Minibinder edits against the putative HNH nuclease YajD

The target is the putative HNH nuclease YajD from Rhodobacterales, possibly a single domain of it.

Target sequence: MIRKLCAAGGCSDLAEPGEPHCEYHAKRAAERRAEARAEAQRGEDAARNRRLYQDPAWKKAARLFLRKHPLCAECESVGLVEPATDVDHIEPHRGDRALFWRRSNWQPLCHPCHSRKTAREVWHSKGGCPKN

Starting minibinder: MTKLERQAKKILESLLSLSDEKIDLDPDEFIRAVSSSSGSKEDMLKTARKMAEEHNSPDLYEIAEVIAKFMARYKQ

Structure prediction before any mutation:
């Protein structure tokens, strides 16, 4: 049986039978494809998220919500009075339109509290459980 | 300005910034007028509504009620 050389530039190993690459370069190619797919998925997720916030109805709905709920909920819970400036999604919607628009999933926050909550959510998704 | 008045002013300015309407309101004058109303929640609401009506602004009418209710709640 004649075996071909690995197709990777500069590689002198034999390719696996029926494959273009040796075992080492086949693994590297698979890893690069997996990384490319993961990056594409992150881009699609980000685009979906941007479209939700870009909806003109969101700015209007958020503004009406803040008029009805003018105080930061987190500040109020510790006895402080601060104006709310952001509508926060209590449970991160992760691009889910139904969860994004669920009024029971909204709370009024000042910008510092909202930023801290967002940072906590990012931290947990990076270093924590793959769930949520 | 009292602590309550400063808090009310912060809320008022935040709510005004959320409006698309061009509202020519002096926040200090508004807060002082509502705060100076004699004693009751109803007097504060009445003063806030009157000032909002003078500006012919639906957004300010709603904002004024929010501010008056806030100040009345914490006055006691």
């Amino acid at each position: 049986m004649i075996r071909k050389l690995c197709a990777a530039g500069g590689c002198s190993d034999l390719a696996e039978p029926g494959e273009p690459h040796c075992e080492y370069h086949a693994k590297r190619a698979a890893e690069r494809r997996a990384e490319a797919r993961a990056e594409a998925q992150r881009g699609e997720d980000a685009a979906r998220n941007r479209r939700l916030y870009q909806d003109p109805a969101w700015k209007k709905a958020a503004r009406l919500f803040l008029r009805k709920h003018p105080l930061c909920a987190e500040c109020e819970s510790v006895g402080l009075v601060e104006p709310a400036t952001d509508v926060d999604h209590i449970e991160p919607h992760r691009g889910d339109r139904a969860l994004f628009w669920r009024r029971s999933n909204w709370q009024p926050l000042c910008h510092p509290c909202h930023s801290r909550k967002t940072a906590r959510e990012v931290w947990h998704s990076k270093g924590g459980c793959p769930k949520n | 300005m009292t602590k309550l008045e400063r808090q009310a002013k912060k809320i008022l300015e935040s709510l005004l910034s959320l409006s698309d309407e061009k509202i020519d309101l002096d926040p200090d004058e508004f807060i002082r007028a509502v705060s100076s109303s004699s004693g009751s929640k109803e007097d504060m609401l009445k003063t806030a509504r009157k000032m909002a009506e003078e500006h012919n602004s639906p957004d300010l009418y709603e904002i004024a009620e929010v501010i008056a209710k806030f100040m009345a709640r914490y006055k006691q």

All structures and effects on binding described here come from computational prediction, and none has been measured in the laboratory.

Candidate 1. The edit is D59S, in helix 4 of the binder, where the aspartate forms a salt bridge with target R67. It is predicted to be tolerated, with no real change from the starting design, which remains the parent (the best design so far). S59 makes no lasting contact with the target. The lost bridge seems dispensable, perhaps because binder E62 also pairs with R67.

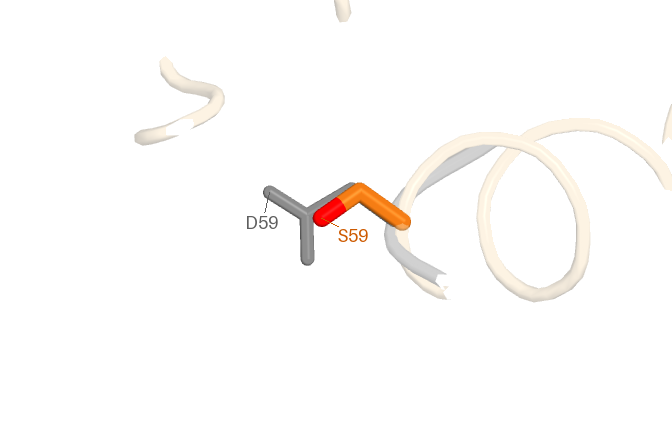
D59S with the old binder laid onto the new pose and no target residue near enough to draw; in the close-ups, old side chains are gray, new ones orange and target residues blue. Only one of the repeated predictions is pictured each time, with dashes for its possible hydrogen bonds; a bond that most other predictions lack is treated as absent in the text.

Candidate 2. D20R reverses the charge of a binder loop residue that forms a salt bridge with target R63. The calculation neither favors nor disfavors it, and the parent stays. R20 lies against R63, bringing two positive charges close together. Contact between the long side chains may offset the repulsion, or this ion pair may simply contribute little.

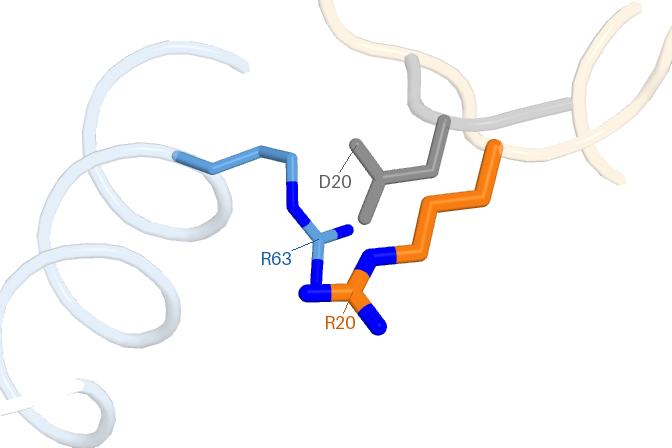
D20R beside target R63.

Candidate 3. L18Q replaces a leucine in binder helix 1 that rests against target R63 and L66 and has a backbone hydrogen bond to R63. The edit is predicted to stabilize the complex, and this candidate becomes the parent. Q18 only grazes target R63, L66, A84 and T85, so the contacts do not explain the gain. One possibility is that a polar amide suits this spot, near an arginine and a threonine, better than a purely hydrophobic side chain.

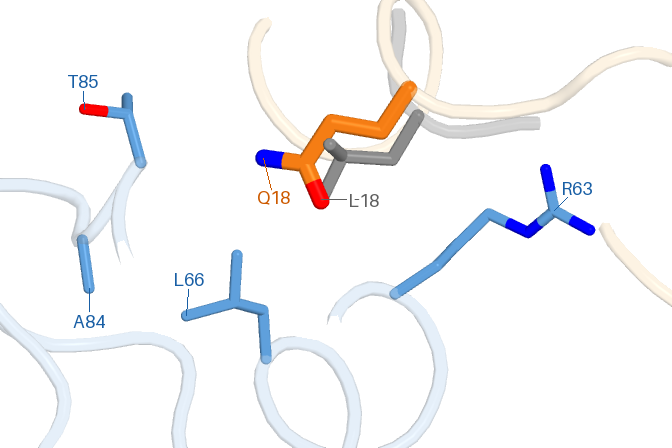
L18Q with target R63, L66, A84 and T85.

Candidate 4. K10R+L15I+F70M alters both of the binder helices that face the target. In helix 1, K10 pairs with target E82 and leans on P83, while L15 lies against target R67. In helix 4, F70 covers target L71 and V81. The combination is predicted to be severely damaging and is dropped. The model cannot place the binder with confidence, so there are no new contacts to interpret. Branching close to the backbone at 15 or loss of the ring at 70 could each disturb the fit, but this candidate does not separate the edits.

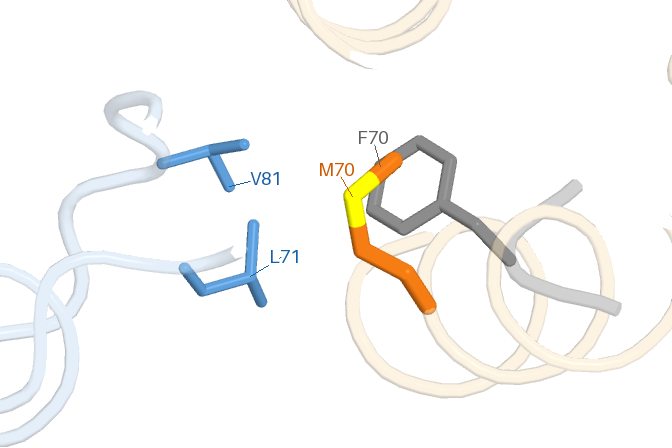
F70M with target L71 and V81.

Candidate 5. I11L exchanges one isomer for another in binder helix 1, where the isoleucine sits against target L71 and P83. The calculation strongly disfavors it, and the parent is kept. No reliable binding arrangement emerges. Because the two residues are alike in size and hydrophobicity, shape is the likely cause: leucine branches one carbon farther from the backbone and may put its bulk where the target leaves no room.

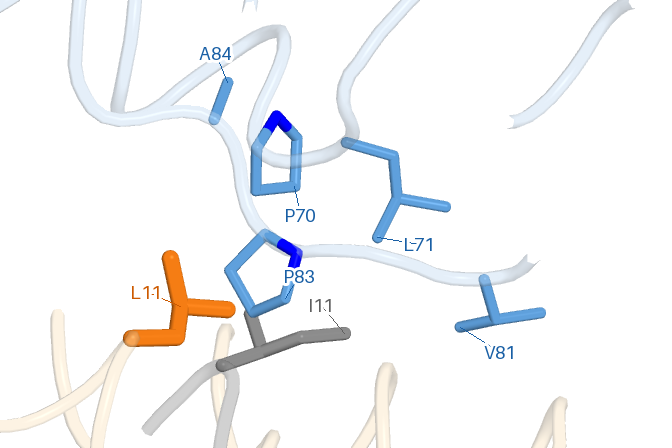
I11L with target P70, L71, V81, P83 and A84.

Candidate 6. In K10N+I11F+I63V, the edited binder residues are the lysine that contacts target E82 and P83, the isoleucine against target L71 and P83, and a helix 4 isoleucine that just reaches target R67. Together the edits are predicted to destabilize the complex greatly, and none is retained. The binder's placement is again uncertain. Asparagine cannot form the salt bridge, phenylalanine adds bulk at a position already sensitive to shape, and valine has less reach, but their shares of the loss are unknown.

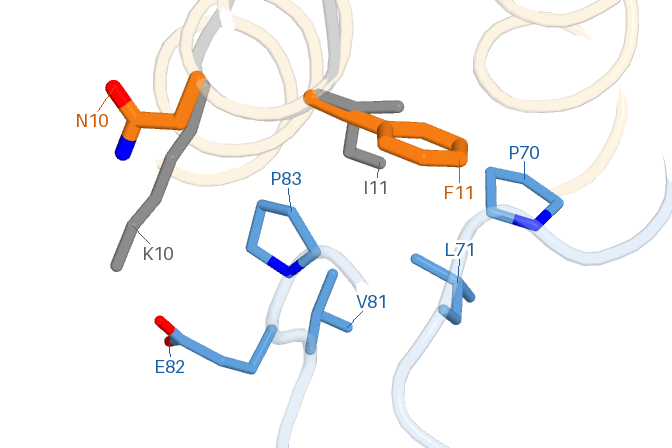
I11F and K10N, with the variant laid onto the earlier design's pose, near target P70, L71, V81, E82 and P83.

Candidate 7. L15Q puts an amide in place of the helix 1 leucine that lies against target R67. This is predicted to be advantageous, and it is carried into the new parent alongside L18Q. Q15 keeps the contact with R67 and adds hydrogen bonds to that residue and to the backbone of target L66. Binder I63 also settles against R67. Glutamine probably works because its methylene groups preserve the close contact while its tip satisfies polar groups that leucine cannot.

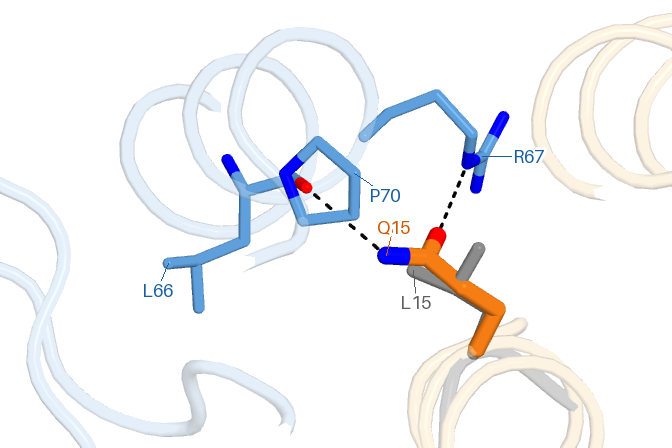
L15Q with target L66, R67 and P70.

Candidate 8. D59E lengthens the binder's acidic partner for target R67 by one carbon. The edit is predicted to leave the stability of the complex about the same, so the parent is unchanged. E59 lies along R67 and forms salt bridges with both it and target R63. Since neither removing a bridge with serine nor adding one with glutamate matters much, this position appears to contribute little, as is common for ion pairs that compete with water.

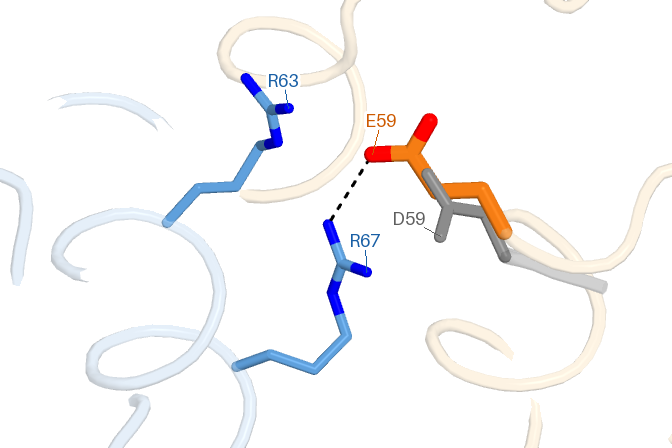
D59E with target R63 and R67.

Candidate 9. S14M+D20Y+F70Y enlarges three binder side chains. S14 in helix 1 touches target P83, D20 in the loop pairs with target R63, and F70 in helix 4 contacts target L71 and V81. The set is heavily disfavored by the calculation and is discarded. The model gives no dependable arrangement of the two chains. Crowding at 14 or a hydroxyl against the hydrophobic surface at 70 are plausible causes, though no single edit can be blamed from this result.

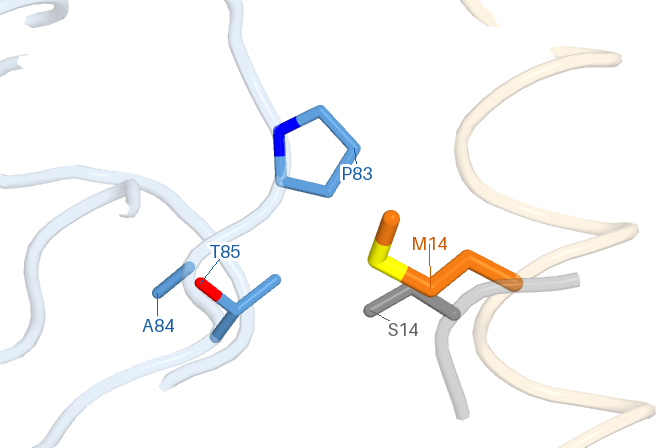
S14M with target P83, A84 and T85.

Candidate 10. S14M now appears alone, replacing the small binder residue next to target P83. It is predicted to destabilize the complex, and the parent keeps its serine. M14 contacts target T85 instead of P83. A small side chain probably lets helix 1 lie close to the proline, whereas methionine has to extend elsewhere. The loss is smaller than in candidate 9, suggesting that D20Y, F70Y or both added to the damage there.

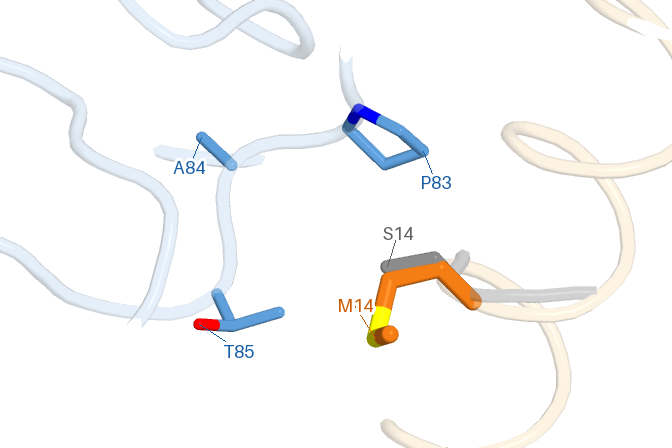
S14M as a single edit, with target P83, A84 and T85.

Candidate 11. The edits are I11V+D20E+Y61L. In the parent, binder I11 rests on target L71, D20 pairs with target R63, and Y61 in helix 4 has no consistent target contact. The calculation favors the combination, and all three edits pass into the new parent. V11 lightly brushes target P70, L71 and P83, E20 keeps the salt bridge with R63, and L61 likewise makes no stable contact. Valine retains isoleucine's branching at the beta carbon with one carbon fewer, which may ease a tight fit. The gain could also come from the longer acid or from an effect of L61 on the binder's own fold, so it belongs to the group.

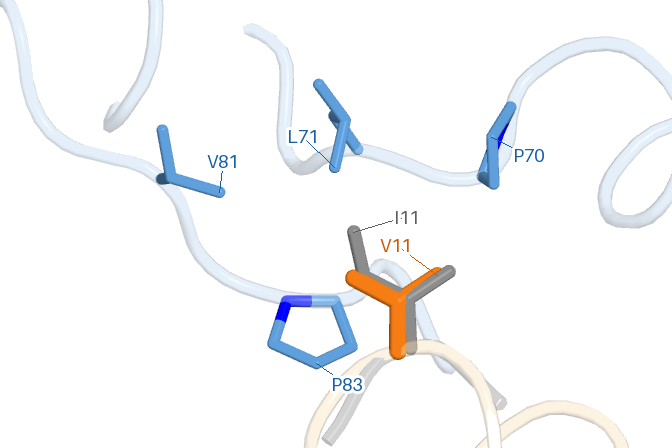
I11V with target P70, L71, V81 and P83.

Candidate 12. E62Q removes the charge from a helix 4 residue of the binder that forms a salt bridge with target R67. The edit is predicted to be tolerated but brings no gain, and it is not adopted. Q62 hydrogen bonds to R67 and rests against it. A neutral polar partner seems sufficient here, at least while binder D59 still offers the arginine a negative charge.

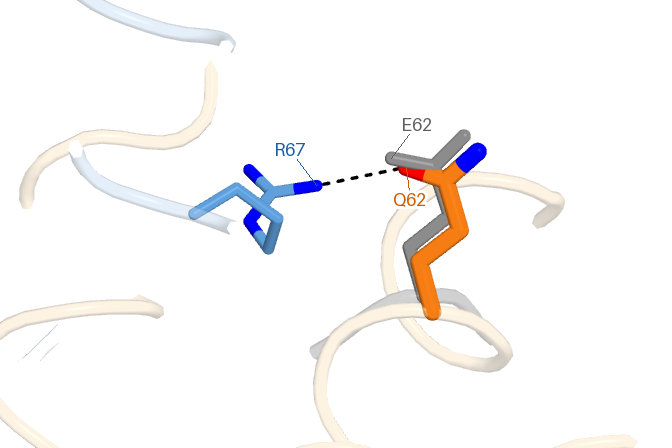
E62Q beside target R67.

Candidate 13. Q7L makes a helix 1 residue hydrophobic where it contacts target V81. A large destabilization of the complex is predicted, and the parent stands. L7 still touches V81, and binder V11 gains contact with target P83. However, binder S14 loses its contact with P83, and binder Q18 loses a hydrogen bond that it makes in the parent to the backbone of target A84. These changes farther along the helix suggest that leucine shifts how helix 1 is seated, at a cost greater than any local hydrophobic benefit.

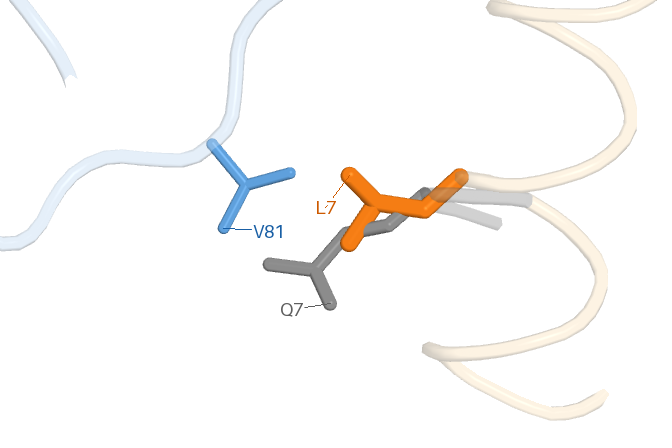
Q7L beside target V81.

Candidate 14. V11S substitutes a small polar residue for the binder valine that skims target P70, L71 and P83. This is predicted to be highly damaging, so valine stays. The binder adopts a different pose, in which S11 has no persistent contact with the target. Light as its contacts are, valine probably fills a nonpolar space that helps fix the binder's position, and serine is too small and polar to do so.

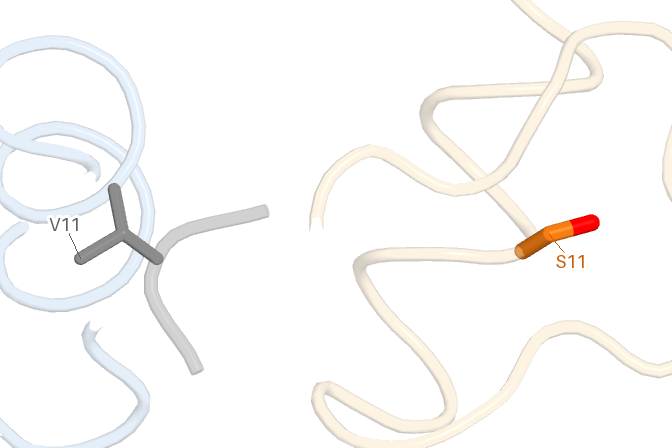
V11S with the old binder laid onto the new pose and no target residue close enough to be drawn.

Candidate 15. K10R, on its own this time, swaps the basic group on the binder residue that pairs with target E82 and leans on P83. The calculation treats it as neutral, and the parent retains lysine. R10 makes both of the same contacts, so either long, positively charged side chain appears to serve. Although the parent has changed since candidate 4, this points to L15I, F70M or both as the more likely source of that loss.

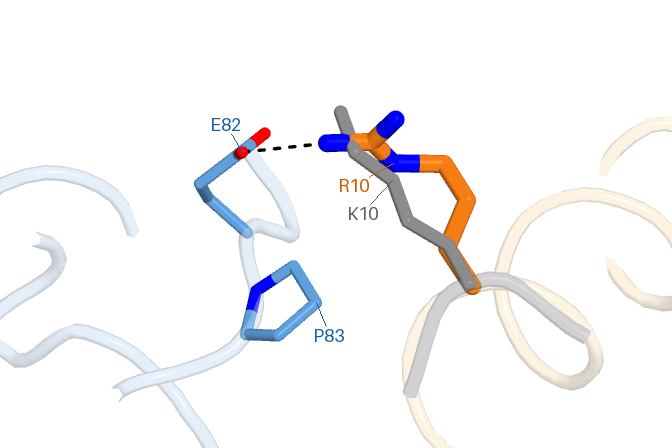
K10R with target E82 and P83.

Candidate 16. I63F introduces an aromatic ring in binder helix 4, where the isoleucine sits against target R67. It is strongly disfavored by the calculation and is not kept. The model finds no trustworthy placement for the binder. A ring can stack with arginine in principle, but here it may crowd R67 and the binder side chains around it, or upset the binder's own packing.

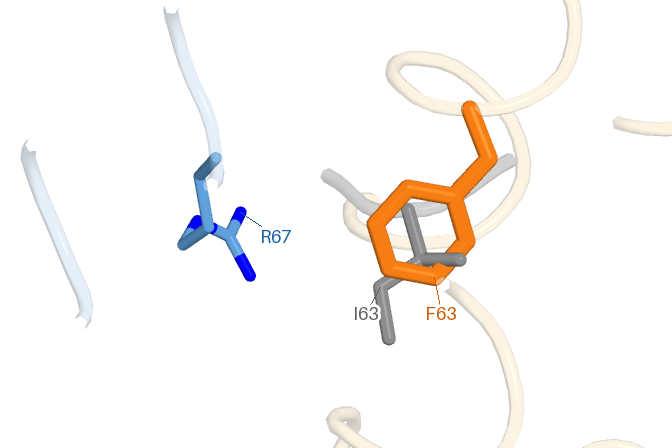
I63F beside target R67.

Candidate 17. Y74R replaces a tyrosine near the end of binder helix 4 that has only glancing contact with target L71 and E76. The edit is predicted to stabilize the complex, and the candidate takes over as parent. R74 forms a salt bridge with E76, an acid that paired with binder R73 in the starting design. The likely benefit is that a long, flexible, positive side chain turns a marginal contact into a complementary one.

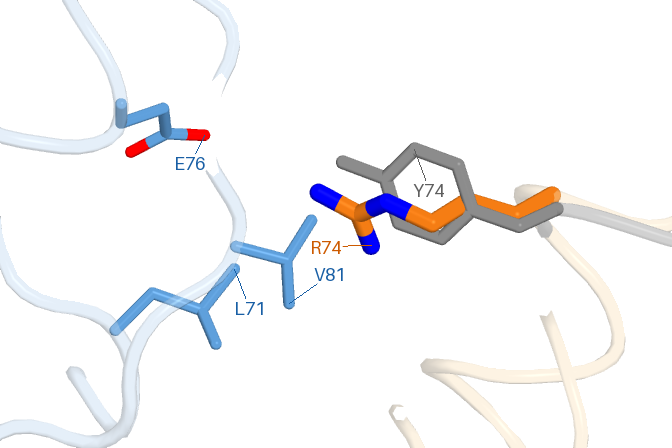
Y74R with target L71, E76 and V81.

Candidate 18. V11F places phenylalanine at the binder position lightly touching target P70, L71 and P83. The edit is predicted to be very damaging, and the parent is retained. No convincing pose is obtained. The ring is probably too large for the space, which means that I11F could have been enough to cause the loss in candidate 6. Taken with the leucine and serine results, this suggests a site that needs a compact, beta-branched hydrophobic residue.

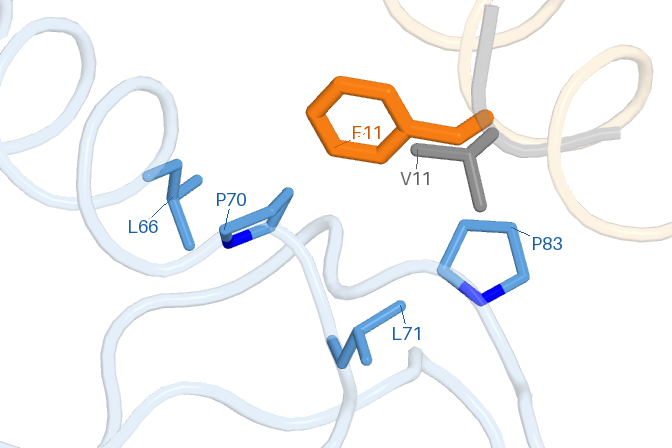
V11F, with the variant laid onto the earlier design's pose, near target L66, P70, L71 and P83.

Candidate 19. K10R+P58K+D59E changes the binder lysine that contacts target E82 and P83, a helix 4 proline with no regular target contact, and the aspartate paired with target R67. The combination is predicted to be tolerated, about level with the parent, and is not carried forward. R10 keeps the lysine's contacts, K58 does not engage the target, and E59 bridges to both R63 and R67 while lying against the latter. Binder V11 fits more closely against target P70 and L71, but binder Q15 loses its hydrogen bond to R67 and binder V66 its contact with that arginine. The gains and losses may cancel.

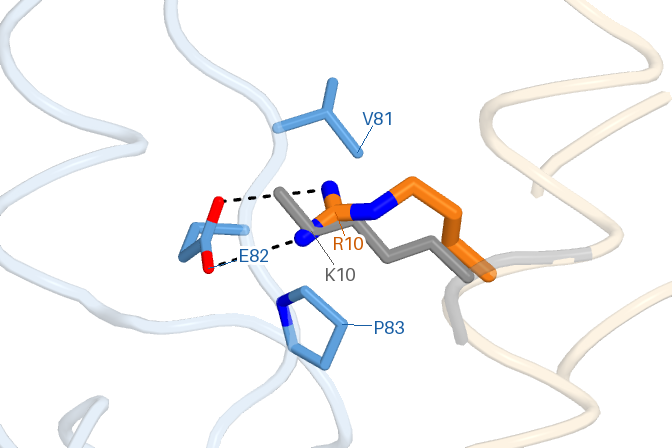
K10R with target V81, E82 and P83.

The best design overall is candidate 17, which carries I11V+Q15 and Q18 in helix 1 together with changes in the loop and helix 4; its full set of edits is I11V+L15Q+L18Q+D20E+Y61L+Y74R. The calculation favors it over the starting design by a wide margin, and its interface is modelled with confidence.

Final minibinder: MTKLERQAKKVLESQLSQSEEKIDLDPDEFIRAVSSSSGSKEDMLKTARKMAEEHNSPDLLEIAEVIAKFMARRKQ

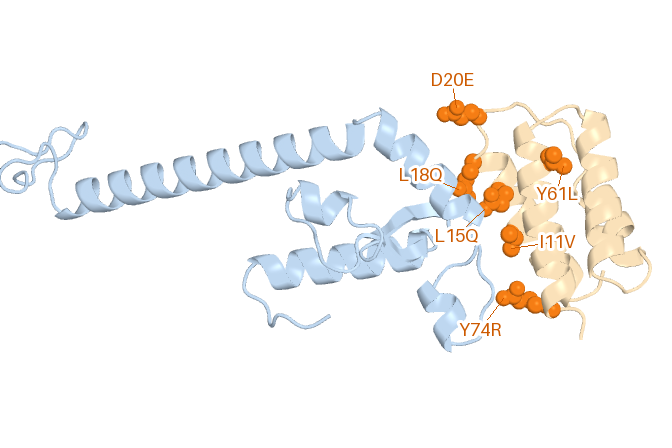
The whole final complex, with the target in pale blue, the binder in pale orange and side chains that differ from the start as orange spheres.

Against this target, the predictions favor a close fit to the nonpolar loop residues P70, L71, V81 and P83. Binder position 11 is the most clearly constrained, accepting valine or isoleucine but not leucine, phenylalanine or serine. Nearby, glutamine is preferred to leucine at 7, and serine to methionine at 14. Binder V66 and F70 complete this surface by contacting target P70, L71 and V81. Both candidates that change F70 fare poorly, though each carries other edits.

Toward target L66, R67 and A84, the predictions favor glutamine over leucine at binder positions 15 and 18, where the final model shows hydrogen bonds to R67 and to the target backbone. Binder I63 supports R67 and is best not replaced by phenylalanine. Among the charged positions, the favored design has a basic residue at 10 for target E82 and arginine at 74 for target E76. The binder acids at 20, 59 and 62, facing target R63 and R67, each tolerate replacement, and an extra salt bridge there brings no predicted gain. The main things to avoid are added bulk at 11, 14 and 63, loss of the hydrophobic side chain at 11, and the assumption that a more hydrophobic residue will improve a contact.